The target was a 2Fe-2S iron-sulfur cluster binding domain-containing protein from Alphaproteobacteria.

Target sequence: MVQLHFIQPDGTRTSIEAEPGRSVMEVVQSNGIAGIVAECGGSMACATCHAFIDEATIEKIGRSSDMEDEMLDFAATPRRDNSRLTCQVTVTDALEGAEIEIPAEQH

Starting nanobody, numbered sequentially along the chain: QVQLQESGGGLVQAGGSLRLSCKASGISVSKYLMTWYRQAPGKERELVALIISKRFTNTVDSVKGRFTISRDNVQNTVYLEMNNLKPEDTAVYYCNARAKYGRRDYWGQGTQVTVSS

The two are predicted to dock like this:
Amino acid sequence: MVQLHFIQPDGTRTSIEAEPGRSVMEVVQSNGIAGIVAECGGSMACATCHAFIDEATIEKIGRSSDMEDEMLDFAATPRRDNSRLTCQVTVTDALEGAEIEIPAEQH
Amino acid sequence: QVQLQESGGGLVQAGGSLRLSCKASGISVSKYLMTWYRQAPGKERELVALIISKRFTNTVDSVKGRFTISRDNVQNTVYLEMNNLKPEDTAVYYCNARAKYGRRDYWGQGTQVTVSS
């Protein structure tokens, strides 16, 4: 199990033990964490599963694909250098203790 | 003033085809994330297909292989080609344009598609 910390726009912190191999989007949805819409049901990258991953963790995980990078420009909350689409981020040991900030808007 | 106007809806028998059009004014469709949504009575609005470039289009699994999104930058129009239509495709179809960098998006008024068995 990998511990993830989700931070809401109001600062509320929710900690979840996540099974490796699932996407971060799937963890959010299966645990009822608000703020990730994922309108495409996780079957394609859409701009509604946007989140910010802490700087230490972002350095350990792989870069976004060209398609993810193009889509991030359309996220309702403007992208930052630490933005990812959470349907494209797989839970691995590299995410242990990660802090994942939920943006204010997805659409 | 930005406007999106959908057309091409109507009544069609199951197995039939329709092409929906979303003509834009006030924006260039080539600079926006263009999305088709649909909403059936009593259901939540759902994403159907999107296009941001010739390299990147997507459709949801329930319509994959049957629906194709495309655009014509000269006509400033986005299309949804719908083939092998089923009664469960019955809905109001909406066009949406989303700007880059967290700016507002725009909605059309919708066009009704009704698929009879």
């Amino acid at each position: 199990m990998v511990q993830l910390h989700f931070i809401q726009p109001d600062g509320t912190r929710t900690s979840i033990e996540a099974e490796p191999g699932r996407s971060v989007m799937e963890v959010v949805q299966s645990n009822g964490i608000a703020g990730i819409v994922a309108e495409c049901g996780g079957s394609m990258a859409c701009a509604t599963c946007h989140a910010f991953i802490d700087e230490a963790t972002i350095e350990k995980i792989g870069r976004s694909s060209d398609m993810e990078d193009e889509m991030l420009d359309f996220a309702a909350t403007p992208r930052r250098d630490n933005s990812r689409l959470t349907c494209q981020v797989t839970v691995t040991d590299a995410l242990e203790g990660a802090e994942i900030e939920i943006p204010a808007e997805q659409h | 003033q930005v406007q999106l106007q959908e057309s091409g809806g109507g009544l069609v028998q199951a197995g039939g085809s329709l092409r929906l059009s979303c003509k834009a004014s006030g924006i260039s469709v080539s600079k926006y994330l263009m999305t088709w949504y649909r909403q059936a009575p009593g259901k939540e609005r759902e994403l159907v297909a999107l296009i941001i470039s010739k390299r990147f289009t997507n459709t949801v699994d329930s319509v994959k292989g049957r629906f194709t999104i495309s655009r014509d930058n000269v006509q400033n129009t986005v299309y949804l080609e719908m083939n092998n239509l089923k009664p469960e495709d019955t809905a109001v179809y909406y066009c949406n344009a989303r700007a880059k960098y967290g700016r507002r998006d725009y909605w059309g008024q919708g066009t009704q598609v009704t698929v009879s068995s």

All structures and binding effects described here came from prediction, not from laboratory measurement.

The first candidate, K100Y in the binder's CDR3, was predicted to bind far worse than the starting design. Lys100 had rested against the target's Asp73 and Phe74. The tyrosine variant could not be placed reliably, but losing a positive charge beside an aspartate was a plausible cause.

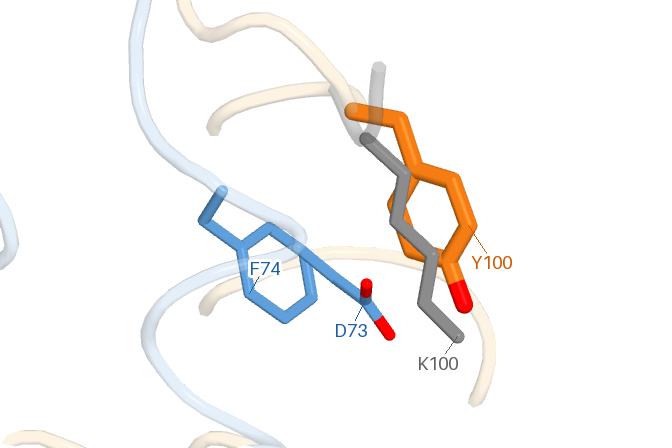
K100Y beside target Asp73 and Phe74, with the old side chain gray, the new one orange and target residues blue. Throughout, dashed lines are the polar contacts of just the one model drawn; the text goes by what most predictions agree on, which may be fewer bonds.

K100R left the modelled hold on the target about as it was. Arginine kept both of lysine's contacts and added salt bridges to the target's Glu70 and Asp73. Its long, charged side chain suited this acidic helix, yet the bridges brought no clear gain, and the start remained the working design.

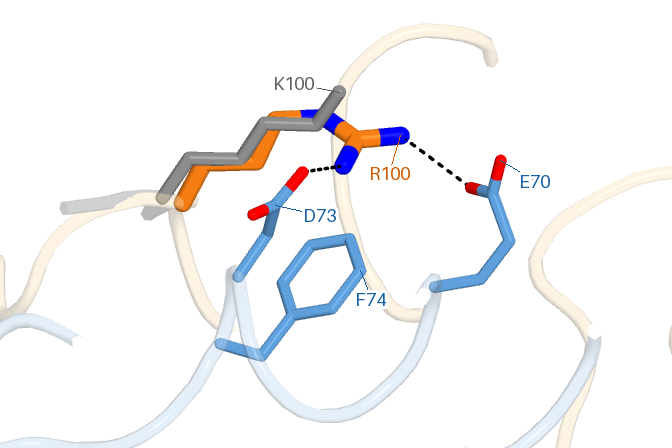
K100R with target Glu70, Asp73 and Phe74.

In a word, the prediction for R98F was worse. Arg98, in CDR3, had lain against the target's Phe74 and His107. With no dependable model of the variant, the contacts could not show why an aromatic ring served less well.

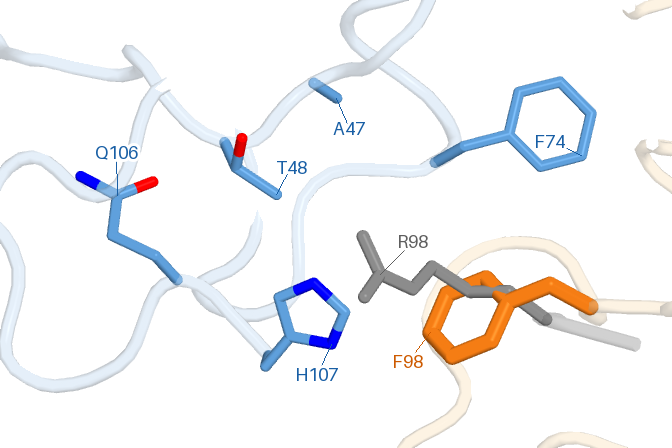
R98F with nearby target residues, including Phe74, Gln106 and His107.

The candidate combining I52V, N58Y and Y101T was a worse predicted binder than the working design. In CDR2, Ile52 had touched the target's Glu70, Met71 and Phe74, while Asn58 only grazed Met44 and Ala45. In CDR3, Tyr101 had a backbone hydrogen bond to target Asp73. The new complex was uncertain, and no single substitution could be blamed.

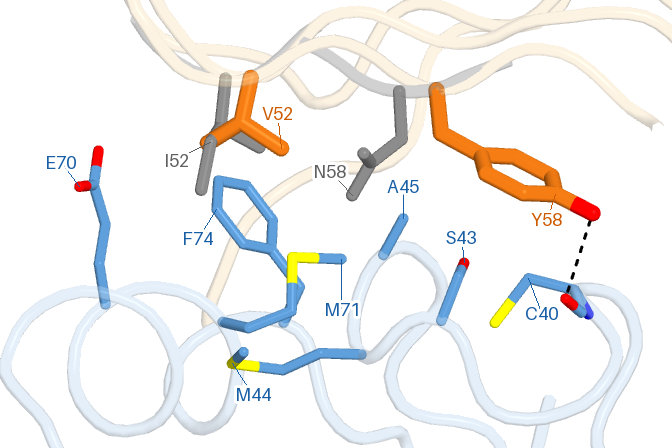
N58Y and I52V with target residues including Met44, Ala45, Glu70, Met71 and Phe74.

L33I, in CDR1, greatly loosened the computed hold, and no trustworthy binding arrangement emerged. Leu33 had sat against the target's Phe74. Isoleucine is equally large and hydrophobic but branches nearer the backbone, so shape probably mattered here.

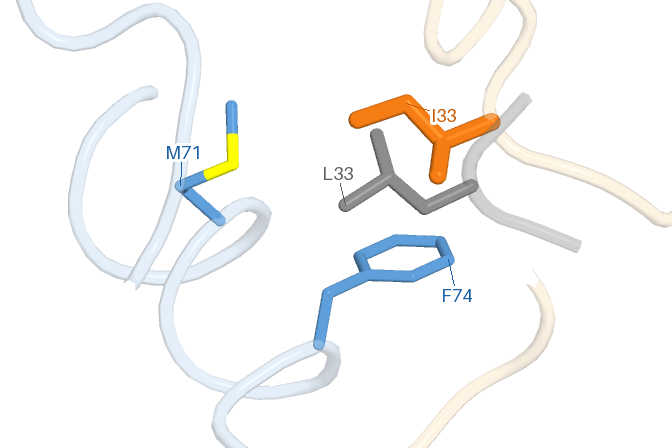
L33I with target Met71 and Phe74.

For S53R, the predicted verdict was worse. Ser53, in CDR2, had only brushed the target's Glu70. Arginine might have paired with that glutamate, but the variant found no convincing position on the target. Its length may have been hard to accommodate.

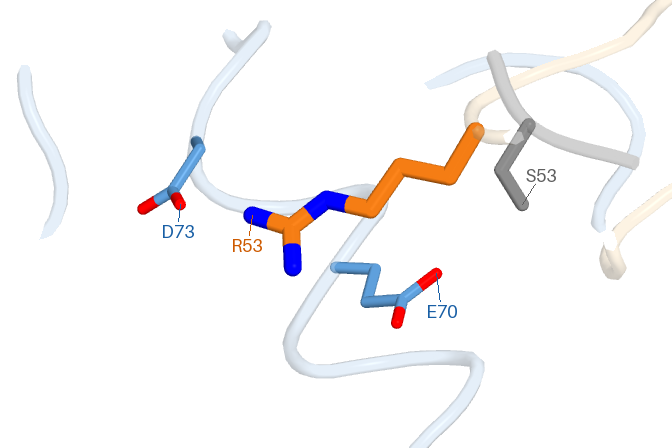
S53R with target Glu70 and Asp73.

The N58L variant was predicted to bind about as well as the working design. Where asparagine had skimmed the target's Met44 and Ala45, leucine settled against Ala45 and Met67. The hydrophobic pairing was reasonable but gave no clear advantage, and it was not kept.

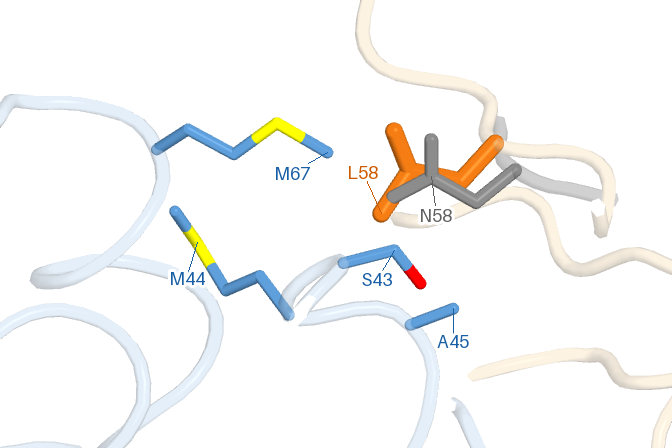
N58L with target Ser43, Met44, Ala45 and Met67.

Together, L33E, L50M and S53R left the predicted grip far looser, with no reliable complex. Leu33 and CDR2's Leu50 had covered the target's Phe74 and Met71, respectively. A charge against the Phe74 ring was probably costly, but S53R had already done harm alone, and the effects could not be separated.

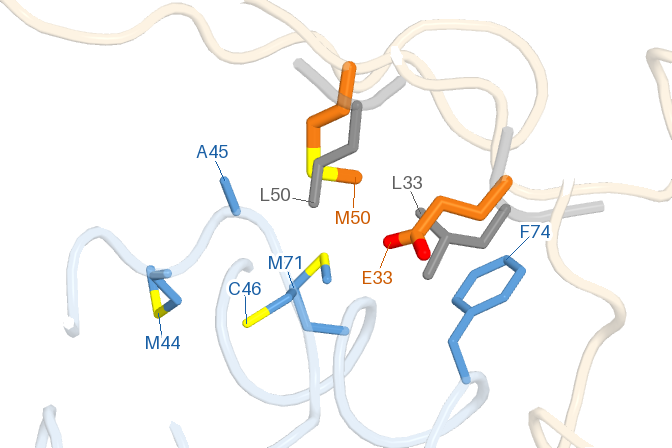
L50M and L33E with target residues including Ala45, Met71 and Phe74.

A99K, in CDR3, came out worse in the prediction. Like alanine, lysine made only marginal contact with the target's Phe74, while binder Tyr101 gained a hydrogen bond to target Asp73. These contacts did not explain the decline.

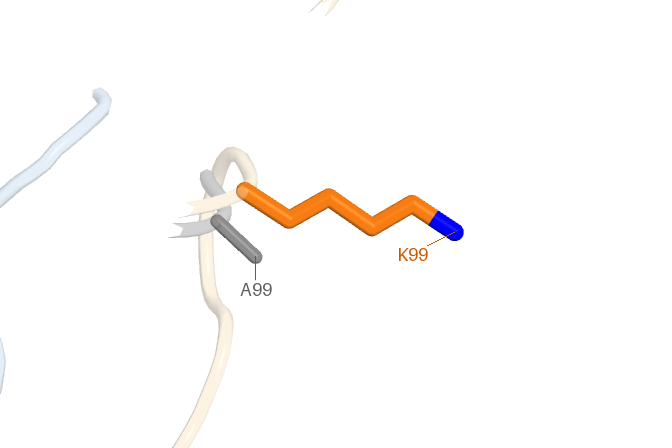
A99K, with no target residue near enough to draw.

The G102L candidate was a weaker modelled binder than the working design. Gly102 had lightly touched the target's Ala75, Ala76 and Pro78, whereas leucine made no consistent contact. Binder Arg98 left target Phe74 and formed a salt bridge with Glu39. Binder Tyr37 lost its packing on Glu39, and Tyr101 its backbone bond to Asp73. Glycine's flexibility may have let CDR3 sit properly.

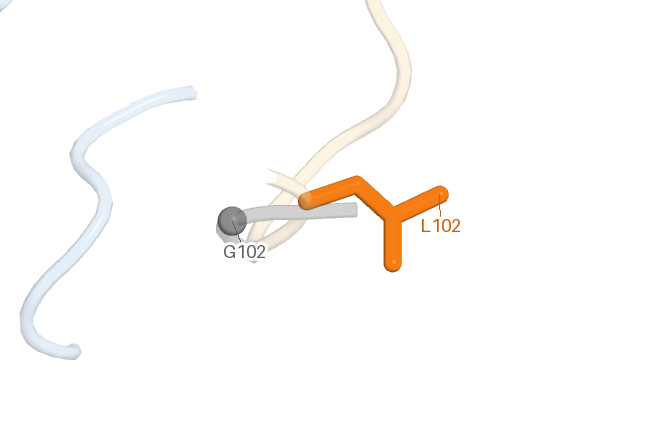
G102L, with the old binder overlaid on the new pose and no target residue near enough to draw.

N58D left predicted binding essentially unchanged. Aspartate lay against the target's Met44, which asparagine had hardly reached. Binder position 58 thus seemed tolerant of both charged and hydrophobic side chains, and the working design kept asparagine.

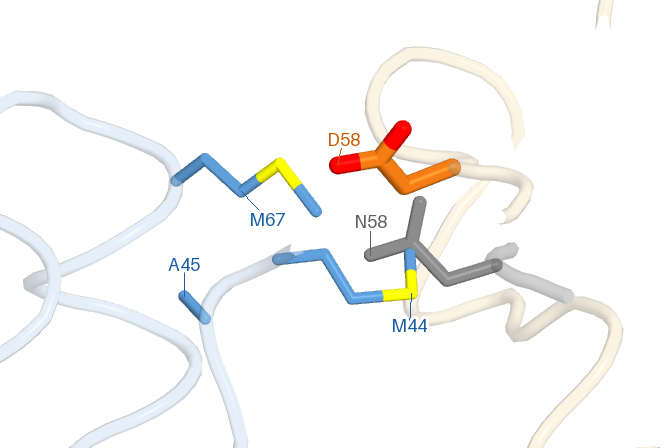
N58D with target Met44, Ala45 and Met67.

The computed result for S53A, F56L and K100V together was far worse. The candidate trimmed Ser53 near the target's Glu70, removed the CDR2 ring that had met Met67, and took away the charge beside Asp73. The lost charge recalled K100Y, but no credible complex was obtained and no substitution was isolated.

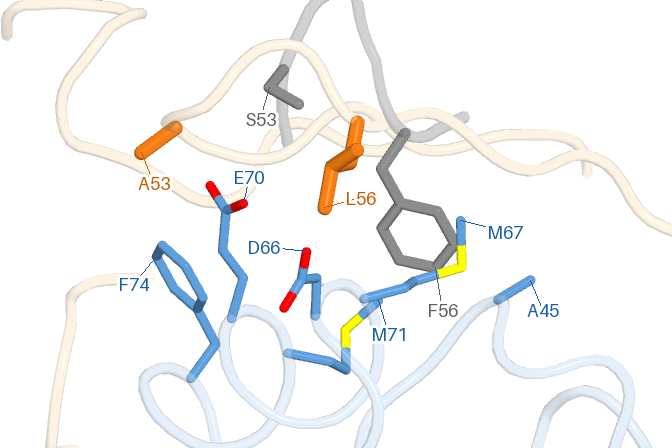
F56L and S53A with target residues including Met67, Glu70, Met71 and Phe74.

The candidate with L50S, S53P and K100R was a better predicted binder and became the working design. Binder position 50 traded leucine's contact with target Met71 for serine's contact with Ala45, including a hydrogen bond to its backbone. Pro53 reached the target's Phe74, and Arg100 again formed salt bridges with Glu70 and Asp73. Binder Lys54 and Val60 picked up target Glu70 and Cys40, respectively, while Ile52 lost Phe74. Since K100R alone had been neutral, the gain probably needed one or both CDR2 substitutions.

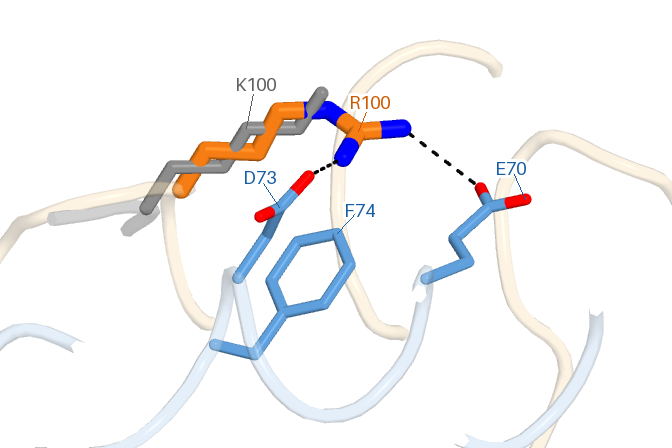
K100R with target Glu70, Asp73 and Phe74.

I52L tightened the modelled hold further and was carried forward. In the new working design, Ile52 had reached the target's Glu70 and Met71. Leucine kept both and recovered Phe74. Branching farther from the backbone probably let it fill this largely hydrophobic patch more fully.

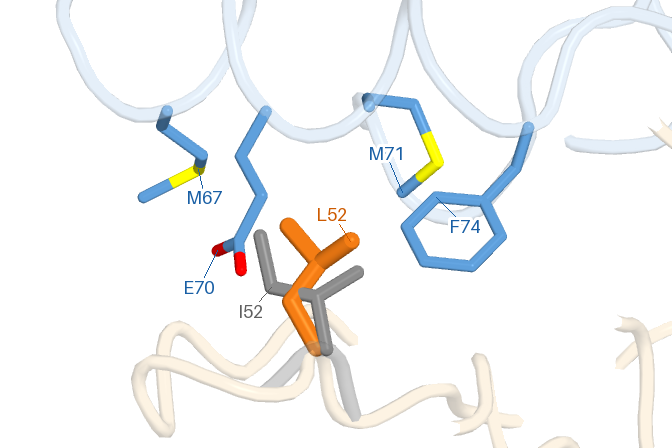
I52L with target Met67, Glu70, Met71 and Phe74.

Taken together, S50V, R98Y and R100H were predicted to be worse. Val50 touched the target's Ala45 and Met71 but lacked serine's hydrogen bond. Tyr98 lay against target Phe74 without the bond that Arg98 had by then made to its backbone. His100 kept contact with Asp73 and Phe74 but formed neither salt bridge. Amid other shifts, binder Leu52 and Asn58 gained target Met67, which apparently did not make up for the combined polar losses.

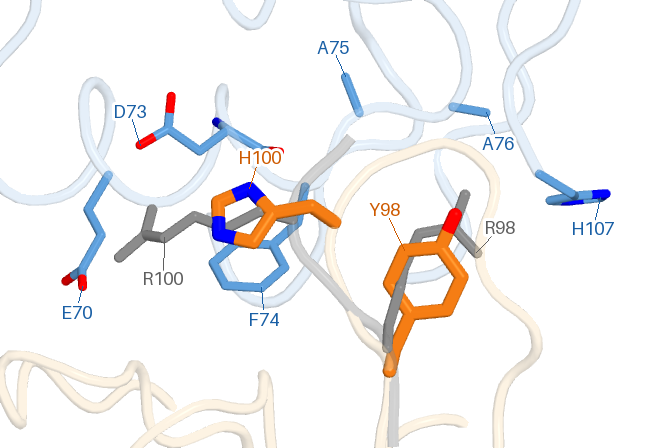
R100H and R98Y with target residues including Glu70, Asp73, Phe74 and His107.

The R100L variant was expected to bind less well than the working design. Leucine still touched the target's Asp73 and Phe74, but the salt bridges to Glu70 and Asp73 disappeared, as did binder Arg98's bond to the Phe74 backbone. This suggested that position 100 needed positive charge as well as packing.

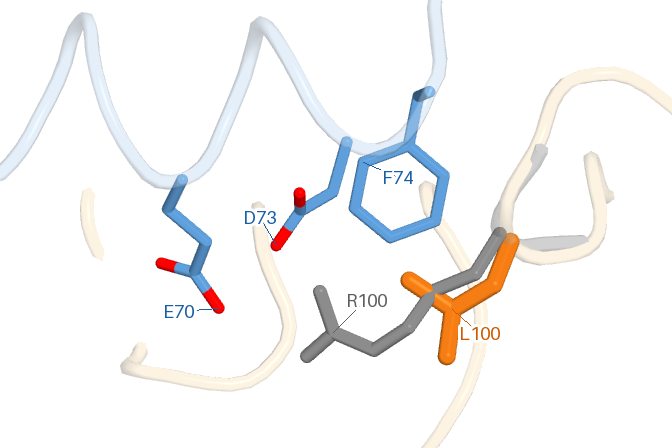
R100L with target Glu70, Asp73 and Phe74.

N58D, A99S and Y101G jointly loosened the predicted hold. In this design Asn58 had touched the target's Ser43, Met44 and Ala45 and bonded to the Met44 backbone. Aspartate kept only Ser43 and Ala45. Ser99 stayed marginal to target Phe74, and Gly101 preserved the backbone bond to Asp73. The lost Met44 bond or a floppier CDR3 could have been responsible, although N58D had been neutral in the starting design.

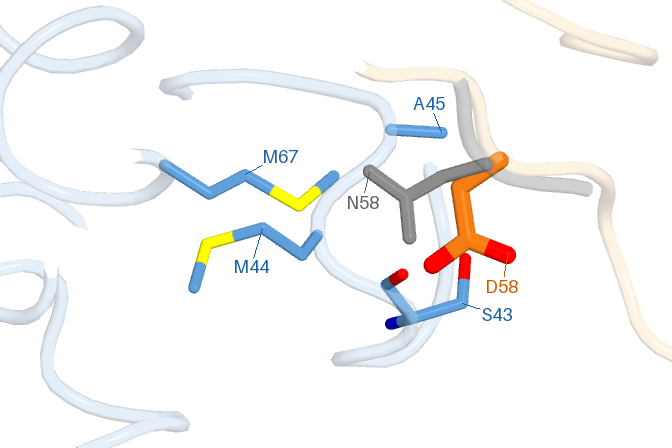
N58D with target Ser43, Met44, Ala45 and Met67.

The best design overall carried L50S, I52L, S53P and K100R. It was predicted to bind far better than the start, with a confidently modelled interface.

Final sequence: QVQLQESGGGLVQAGGSLRLSCKASGISVSKYLMTWYRQAPGKERELVASILPKRFTNTVDSVKGRFTISRDNVQNTVYLEMNNLKPEDTAVYYCNARARYGRRDYWGQGTQVTVSS

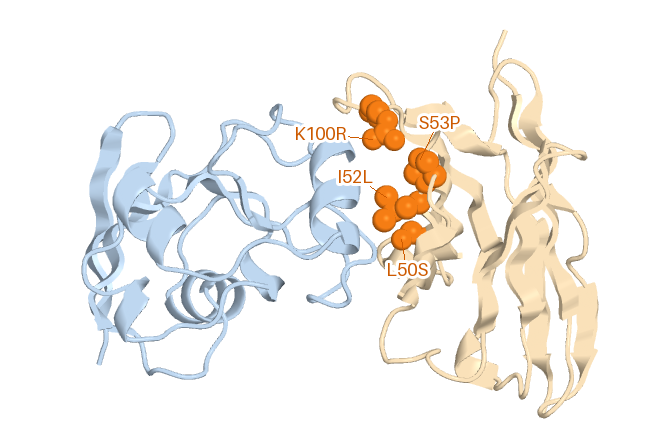
The final complex, with the target pale blue, the binder pale orange and side chains that differ from the start as orange spheres.

The predictions favored hydrophobic cover over the target's helical Met71 and Phe74, supplied by binder Leu33 and Leu52, with Pro53 also on Phe74 and Phe56 on Asp66 and Met67. Leucine outperformed isoleucine at both 33 and 52. Beside the target's Glu70 and Asp73, they favored a long, positive side chain at binder position 100.

The target's backbone offered further anchors: Ala45 for the small, polar Ser50, Met44 for Asn58, Phe74 for Arg98 and Asp73 for the backbone of Tyr101. The binder's framework residues Tyr37, Leu47 and Val60 covered the target loop around Glu39 and Cys40.

The models argued against an uncharged residue at binder position 100, an aromatic ring at 98, and bulky replacements at the lightly contacting positions 53, 99 and 102. Extra contacts alone, as at position 58, did not ensure better predicted binding.